The starting design is a nanobody modelled against helices and an adjoining loop of a MerR family DNA-binding transcriptional regulator from Cellulosimicrobium.

Target: MLRTSDVARATGWSVQQVRDLEALGVLPPAGRSPNGYRTFGDEHVLALRAYRGLATAVGPVVARAVLRDVRTLPLPDAAARVGALH

Starting nanobody: DVQLQESGGGSVQAGGSLTLSCTASGLDVRIYLIGWYRQAPGKERELIATILRRGPPIYKDSVQGRFIITRDNTGDNTKSTVTLQMNRLKPEDTAVYYCNTLNIITLEQTWGQGTRVTVSS

A model of the two together, with the target as the first chain:
Amino acid sequence: MLRTSDVARATGWSVQQVRDLEALGVLPPAGRSPNGYRTFGDEHVLALRAYRGLATAVGPVVARAVLRDVRTLPLPDAAARVGALH
Amino acid sequence: DVQLQESGGGSVQAGGSLTLSCTASGLDVRIYLIGWYRQAPGKERELIATILRRGPPIYKDSVQGRFIITRDNTGDNTKSTVTLQMNRLKPEDTAVYYCNTLNIITLEQTWGQGTRVTVSS
């Protein structure tokens, strides 16, 4: 279980960028701790790394749209598909 | 191996319309992103239109409202035909237009041969 700052540090994104990407639906929804703060897992780290690669290739607007599209696939392996991008 | 066949293009007066077509084969359409780029003389190649599997297409601001990208979604996951309808063409739309596929898993890209579009005033 990772906090927003841990995920940001591990992926080289700012805390604000992580929050923005989560709010835009680019990342899976964050979990919540018993005291209410956001928690993140390996799937979020993988999604943030995938976003960097896609954004380099096609720009941030298209990259965000692609990751939202993949996350909403009917397959339950949306996190695994994001992980396969790396 | 991904194969791209482009067609369309040519010369038209300002205000006219053209349709470009790109047939991609040898791919899994579920994991490929398909789009159109263009390169005007002396400029860098720019992404102008992208079609998503589910969401609305994405356009560069300079073509939004004039260009329409569509995909044939019938049947076959190994082949896709994507068209770019270009309306109300302007001289600044003069460029070589390239179909592109991107494997969203490997980030590997395949480019079409390029289709020249010339818009005269």

Residues are numbered sequentially along each chain, not by an antibody scheme. The binder's Leu33 (CDR1), Thr50, Leu52 and Ile58 (CDR2), and Ile104 (CDR3) cover a hydrophobic patch formed by target Val62, Ala65 and Val66. In CDR3, Ile105 rests on target Ala84 and Leu85, and Leu107 on Gly53 and Leu54. CDR2's Arg53 and Arg54 hydrogen-bond around target Asp69 and Thr72. Every structure and binding outcome here comes from computation, not experiment. Each mutant is built on the running best and compared with it; all edits are to the binder.

The mutant Leu52Met + Arg54Tyr + Ile105Ser is predicted to be deleterious. It has no reliable pose to inspect. The edits reshape a contact with target Ala65 and Val66, replace an arginine bonded to Asp69 and Thr72, and put a small polar group at a hydrophobic site; any could be responsible.

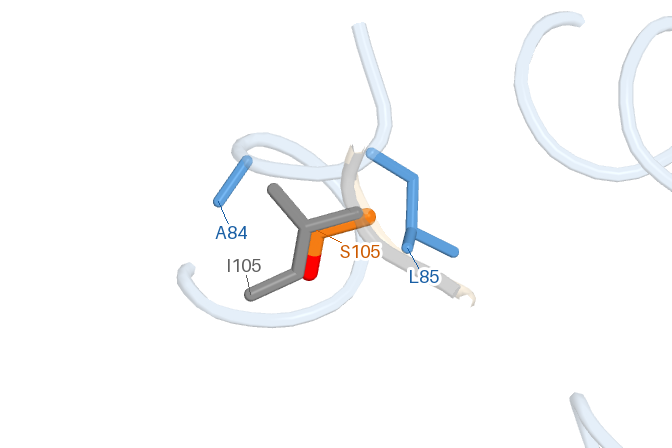
Ile105Ser, overlaid on the earlier pose near target Ala84 and Leu85, with the old side chain gray, the new one orange and target residues blue. Here and below, any dashes link polar atoms that lie close in one sampled model; the description keeps to bonds found in a majority of the models.

With Gln109His, predicted affinity falls. This CDR3 glutamine has no lasting contact, and histidine only grazes target Ala57. Binder Arg53 gains a salt bridge to Asp69 and a hydrogen bond to Thr72, so the contacts do not explain the loss.

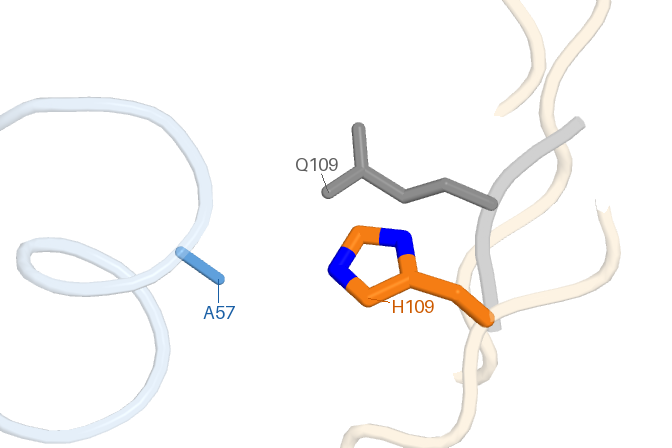
Gln109His beside target Ala57.

Glu108Lys is predicted to be neutral. Neither side chain at this CDR3 position engages the target, which probably explains why reversing the charge matters so little.

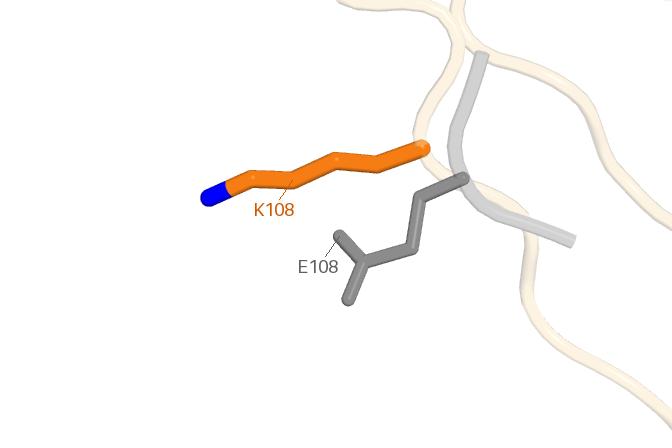
Glu108Lys, with no target residue close enough to draw.

Arg30Glu leaves predicted affinity about the same. In CDR1, a glancing contact with target Arg81 gives way to one with Leu73, while binder Thr50 slips off Val62. Glutamate removes a possible repulsion but finds no charged partner.

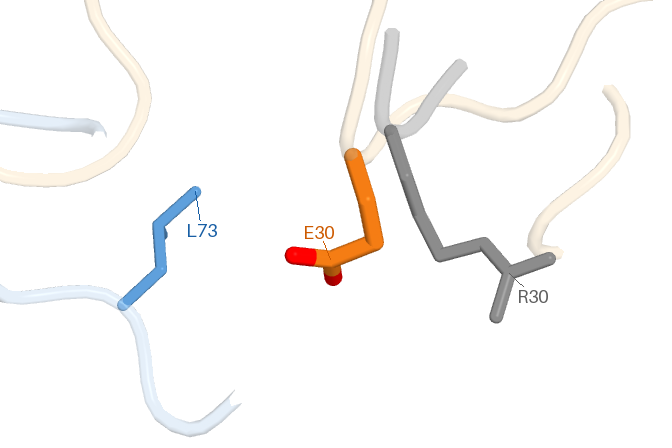
Arg30Glu near target Leu73.

Arg30Asp + Pro56Arg + Glu108Lys brings a predicted gain and becomes the running best. Asp30 brushes target Leu75, Lys108 stays free, and Arg56 in CDR2 sits near the like-charged target Arg68. Binder Arg53 gains a salt bridge to Asp69, a hydrogen bond to the Leu73 backbone and contact with Leu75, although Arg53 and Arg54 lose backbone hydrogen bonds with Asp69. Since Glu108Lys alone changes little, the other edits are the likelier causes, perhaps by resettling the loops.

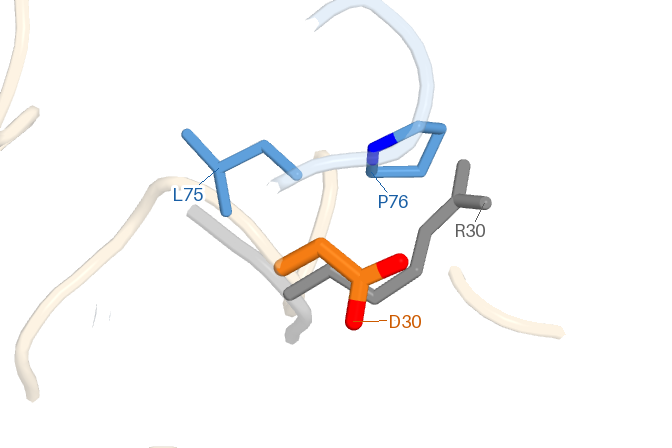
Arg30Asp near target Leu75 and Pro76.

Ile34Met is computed to be unfavorable. Neither residue holds a contact with the target, yet binder Arg53 loses its backbone bond to Leu73 and its contact with Leu75, and Arg54 leaves Leu73. This CDR1 position may support the binding loops indirectly.

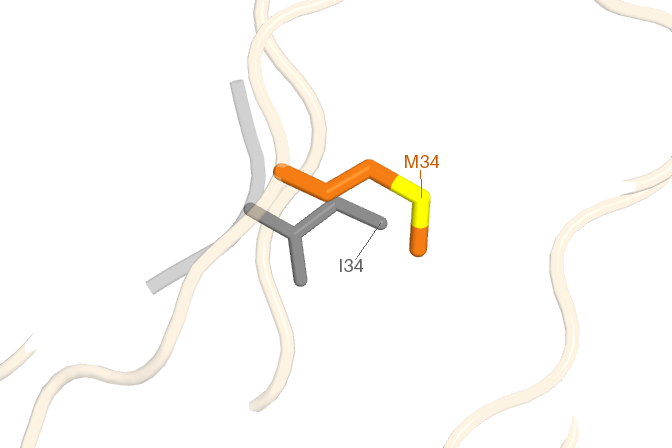
Ile34Met, with no target residue within drawing range.

For Arg53Gln + Leu102Asp + Ile104Leu, predicted affinity falls sharply. No dependable pose emerges. Glutamine cannot keep Arg53's salt bridge to target Asp69, aspartate brings charge to CDR3's nonpolar contact with Ala57, and leucine alters the shape presented to Leu54 and Val66. Their separate costs are unknown.

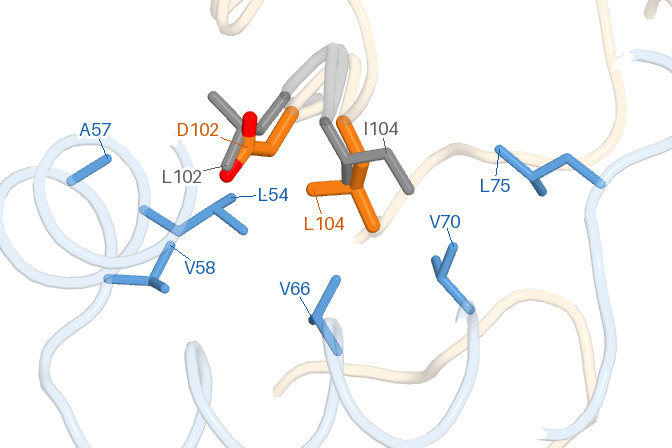
Ile104Leu and Leu102Asp overlaid on the earlier pose, near target Leu54, Ala57, Val58 and Val66.

Tyr32Thr + Pro57Lys + Gln109Lys is a better predicted binder, and all three edits are carried forward. Only Lys109 reaches the target, hydrogen-bonding to the backbone of Ala57; its long, flexible side chain may manage what histidine could not. Binder Leu52 also gains contact with Asp69, and Arg54 shifts from Leu73 to Thr72, while Arg53 loosens its hold on Leu73 and Leu75. The Lys109 bond is a plausible cause, but is not tested alone.

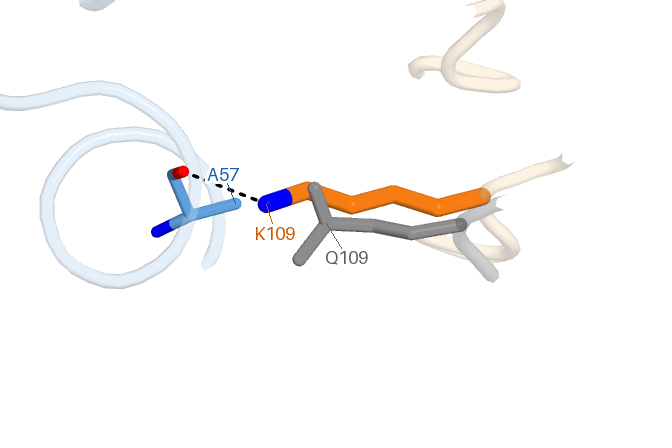
Gln109Lys beside target Ala57.

Leu52Ile + Ile105Ala + Leu107Ser gives a large predicted loss. The model cannot place it with confidence. Isoleucine changes the branching against target Ala65, Val66 and Asp69, while alanine and serine shorten side chains that lay against Arg81 and against Gly53 and Leu54, respectively. Lost hydrophobic packing is a reasonable inference.

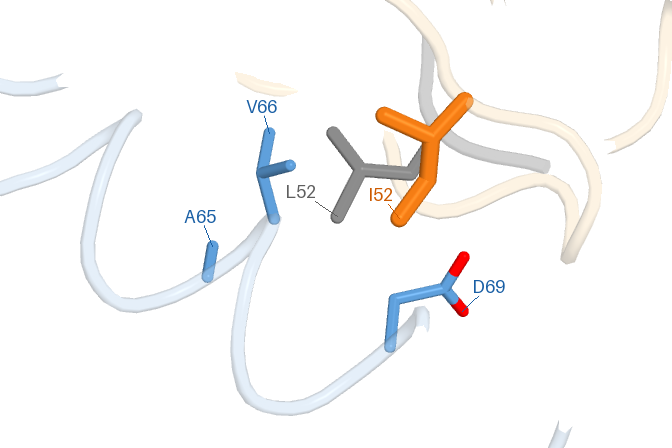
Leu52Ile overlaid on the earlier pose, near target Ala65, Val66 and Asp69.

Asp30Met + Leu52Ala + Leu102Phe is predicted to be strongly deleterious. Its placement is again uncertain. Besides removing CDR1 charge, it trims away much of Leu52's surface against target Ala65 and Val66 and adds a ring where Leu102 only skimmed Leu54, Ala57 and Val58. A cavity, crowding or both could result.

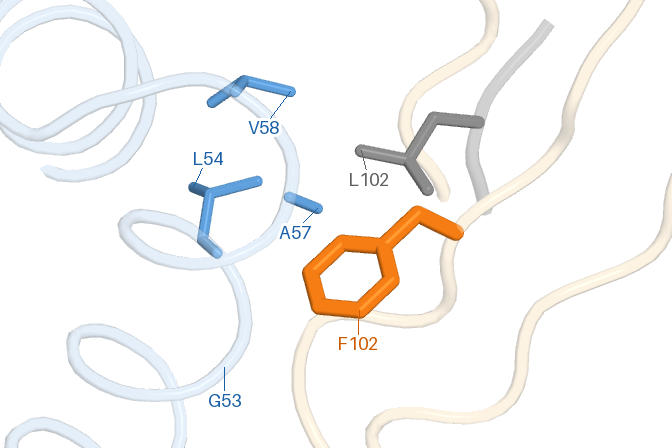
Leu102Phe near target Gly53, Leu54, Ala57 and Val58.

With Gly55Asn, predicted affinity rises, making this the running best. Asn55 makes no steady target contact, but its CDR2 neighbors rearrange. Arg53 regains its hydrogen bond to the Leu73 backbone, and Arg54 forms a salt bridge with Asp69 and leans on Leu73. Some packing against Asp69 and Thr72 is lost. Replacing flexible glycine may favor a loop shape that presents the arginines better.

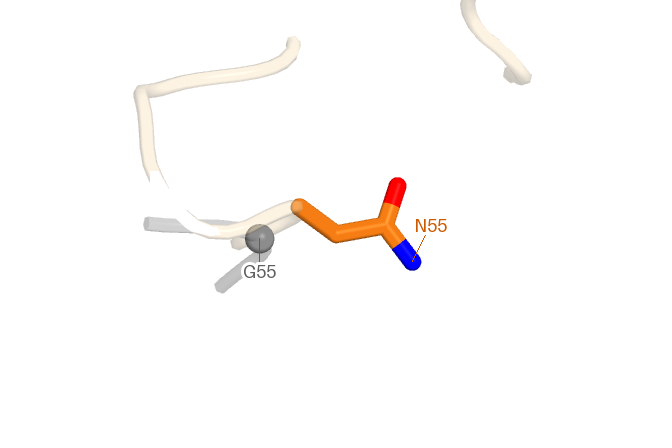
Gly55Asn, with no target residue near enough to show.

Asp30Arg + Arg56Pro + Lys108Glu is a much poorer predicted binder. These reversions remove the salt bridge that Asp30 makes with target Arg81 in the running best. Binder Asp28 loses its own bridge to Arg81, and Leu52 leaves Ala65 and Val66. Relieving the like-charge pairing of Arg56 with target Arg68 evidently does not compensate.

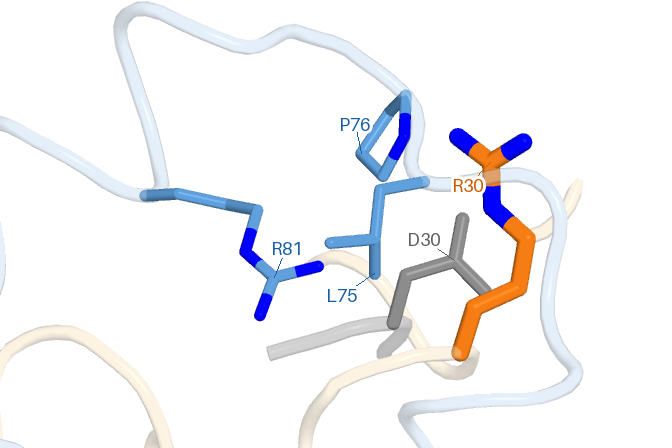
Asp30Arg near target Leu75, Pro76 and Arg81.

Ile58Phe + Leu102Gly + Ile104Leu is computed to be highly unfavorable. It yields no trustworthy pose. The edits add bulk against target Val62, delete the side chain covering Ala57, and reshape the contact with Leu54 and Val66. Both mutants containing Leu104 fare badly, but each also changes position 102.

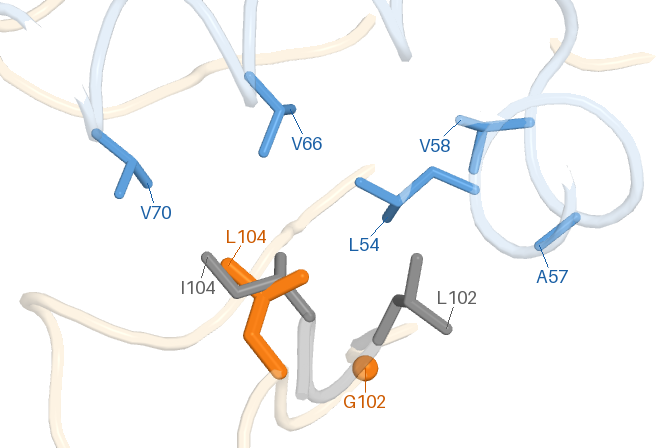
Ile104Leu and Leu102Gly overlaid on the earlier pose, near target Leu54, Ala57, Val58 and Val66.

Predicted affinity drops steeply with Arg54Trp + Thr106Met + Leu107Met. Tryptophan still touches target Leu73 but gives up arginine's salt bridge to Asp69 and hydrogen bond to Thr72. Met107 keeps Leu54 but not Gly53, and position 106 still only grazes Leu85. Binder Arg56 picks up Asp69, yet Arg53 loses some of its hold there and Asp28 parts from Arg81. The disrupted polar network is a likely contributor.

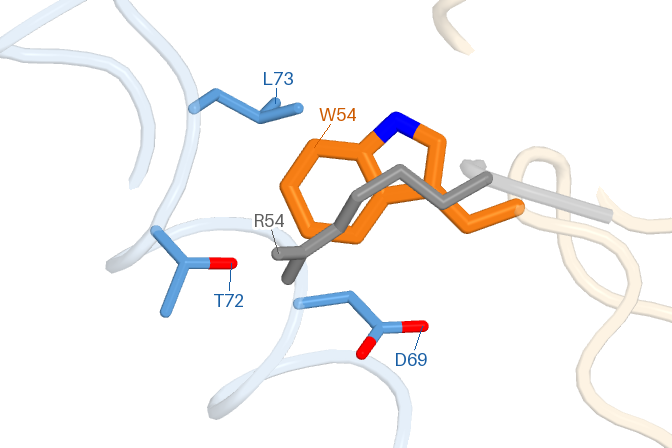
Arg54Trp near target Asp69, Thr72 and Leu73.

Ile31Leu + Thr32His + Arg56Pro produces a large predicted loss. In CDR1, position 31 moves from target Leu75 to Arg81, and His32 brushes Leu85. In CDR2, Leu52 leaves Ala65 and Arg53 loses packing and a backbone hydrogen bond at Asp69, suggesting that proline may distort this loop.

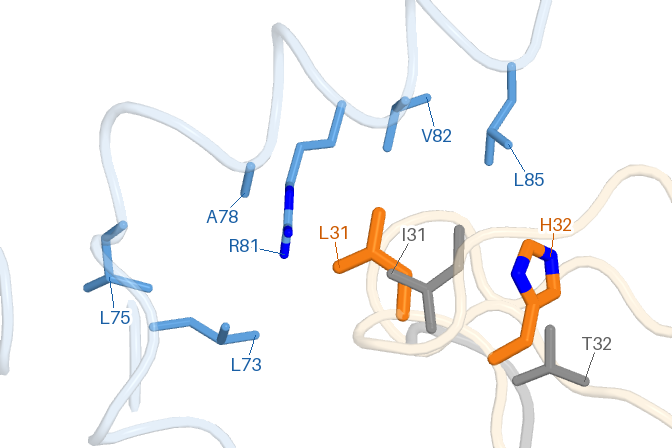
Ile31Leu and Thr32His near target Leu75, Arg81 and Leu85.

Asp28Thr + Asp30Glu + Arg56Tyr is also a far poorer predicted binder. No convincing pose is found. Both aspartates had paired with target Arg81: threonine removes one charge, and glutamate extends the other's reach. Tyrosine simultaneously puts a bulky ring into CDR2, so the cause cannot be assigned.

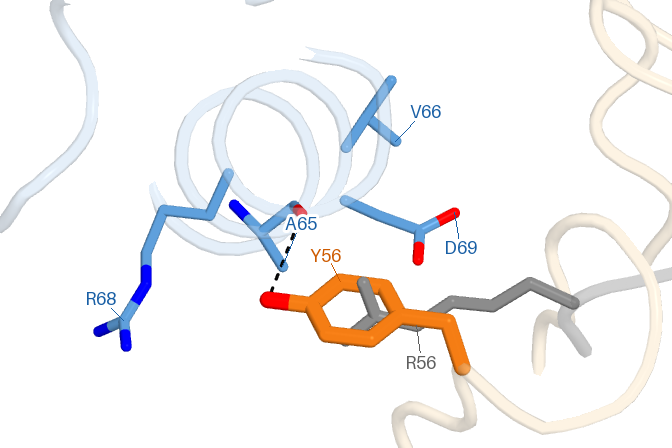
Arg56Tyr near target Ala65, Val66, Arg68 and Asp69.

Ile31Leu + Ile34Met + Lys108Glu is computed to be neutral. Leu31 keeps target Leu75 and adds Arg81, which Asp30 also rests against, while positions 34 and 108 stay clear. These additions may offset the loss of Arg54's salt bridge to Asp69 and Ile104's contact with Leu54. Met34's earlier cost thus appears to depend on context. The running best is unchanged.

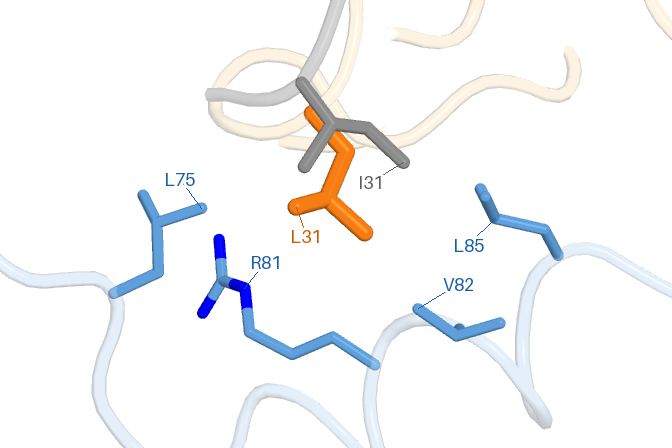
Ile31Leu near target Leu75, Arg81, Val82 and Leu85.

Ile31Leu + Arg56Pro + Lys57Pro is predicted to be markedly deleterious. Leu31 makes only glancing contacts, and neither proline engages the target. Binder Arg53 loses its hold on Leu73 and its packing on Asp69, despite new contacts from Asp30, Leu52 and Ile104. Because Leu31 is tolerated in the previous mutant, suspicion falls on the prolines constraining CDR2.

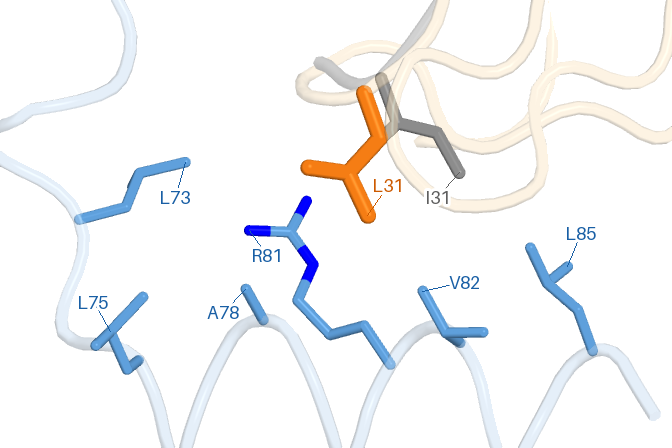
Ile31Leu near target Leu73, Leu75, Ala78 and Arg81.

The best design overall carries Arg30Asp + Tyr32Thr + Gly55Asn + Pro56Arg + Pro57Lys + Glu108Lys + Gln109Lys. It is a far better predicted binder than the start, with a moderately confident interface.

Final nanobody: DVQLQESGGGSVQAGGSLTLSCTASGLDVDITLIGWYRQAPGKERELIATILRRNRKIYKDSVQGRFIITRDNTGDNTKSTVTLQMNRLKPEDTAVYYCNTLNIITLKKTWGQGTRVTVSS

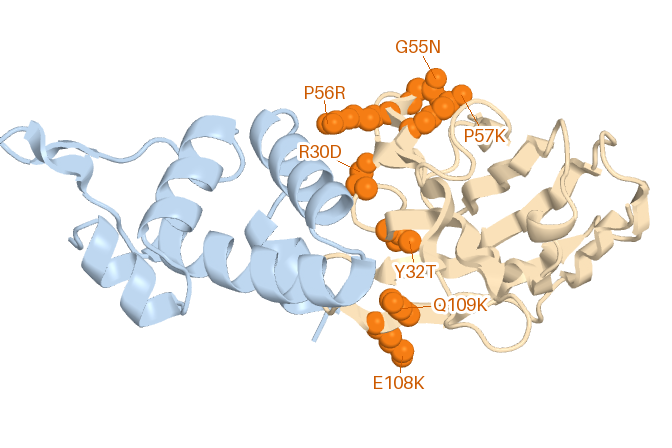
The whole final complex, with the target pale blue, the binder pale orange and side chains that differ from the start as orange spheres.

The predictions favor aliphatic coverage of this target's helices: binder Leu33, Leu52 and Ile58, assisted by Thr50, over Val62, Ala65 and Val66, and Leu102, Ile104, Ile105 and Leu107 across Gly53, Leu54, Ala57, Val66 and Leu85. Ile31 covers target Leu75. Around this surface they favor complementary polar groups: binder Arg53 and Arg54 at target Asp69, Thr72 and Leu73, Asp28 and Asp30 at Arg81, and Lys109 at the Ala57 backbone.

Loop shape also appears to matter. Asn55 helps without a steady contact, and every mutant that replaces Arg56 suffers a large predicted loss, despite that arginine's proximity to target Arg68. Position 108 tolerates either charge. The predictions disfavor returning proline to position 56, removing the paired charges, and shrinking, enlarging or polarizing the hydrophobic contacts, though these warnings rest on combined edits rather than isolated ones.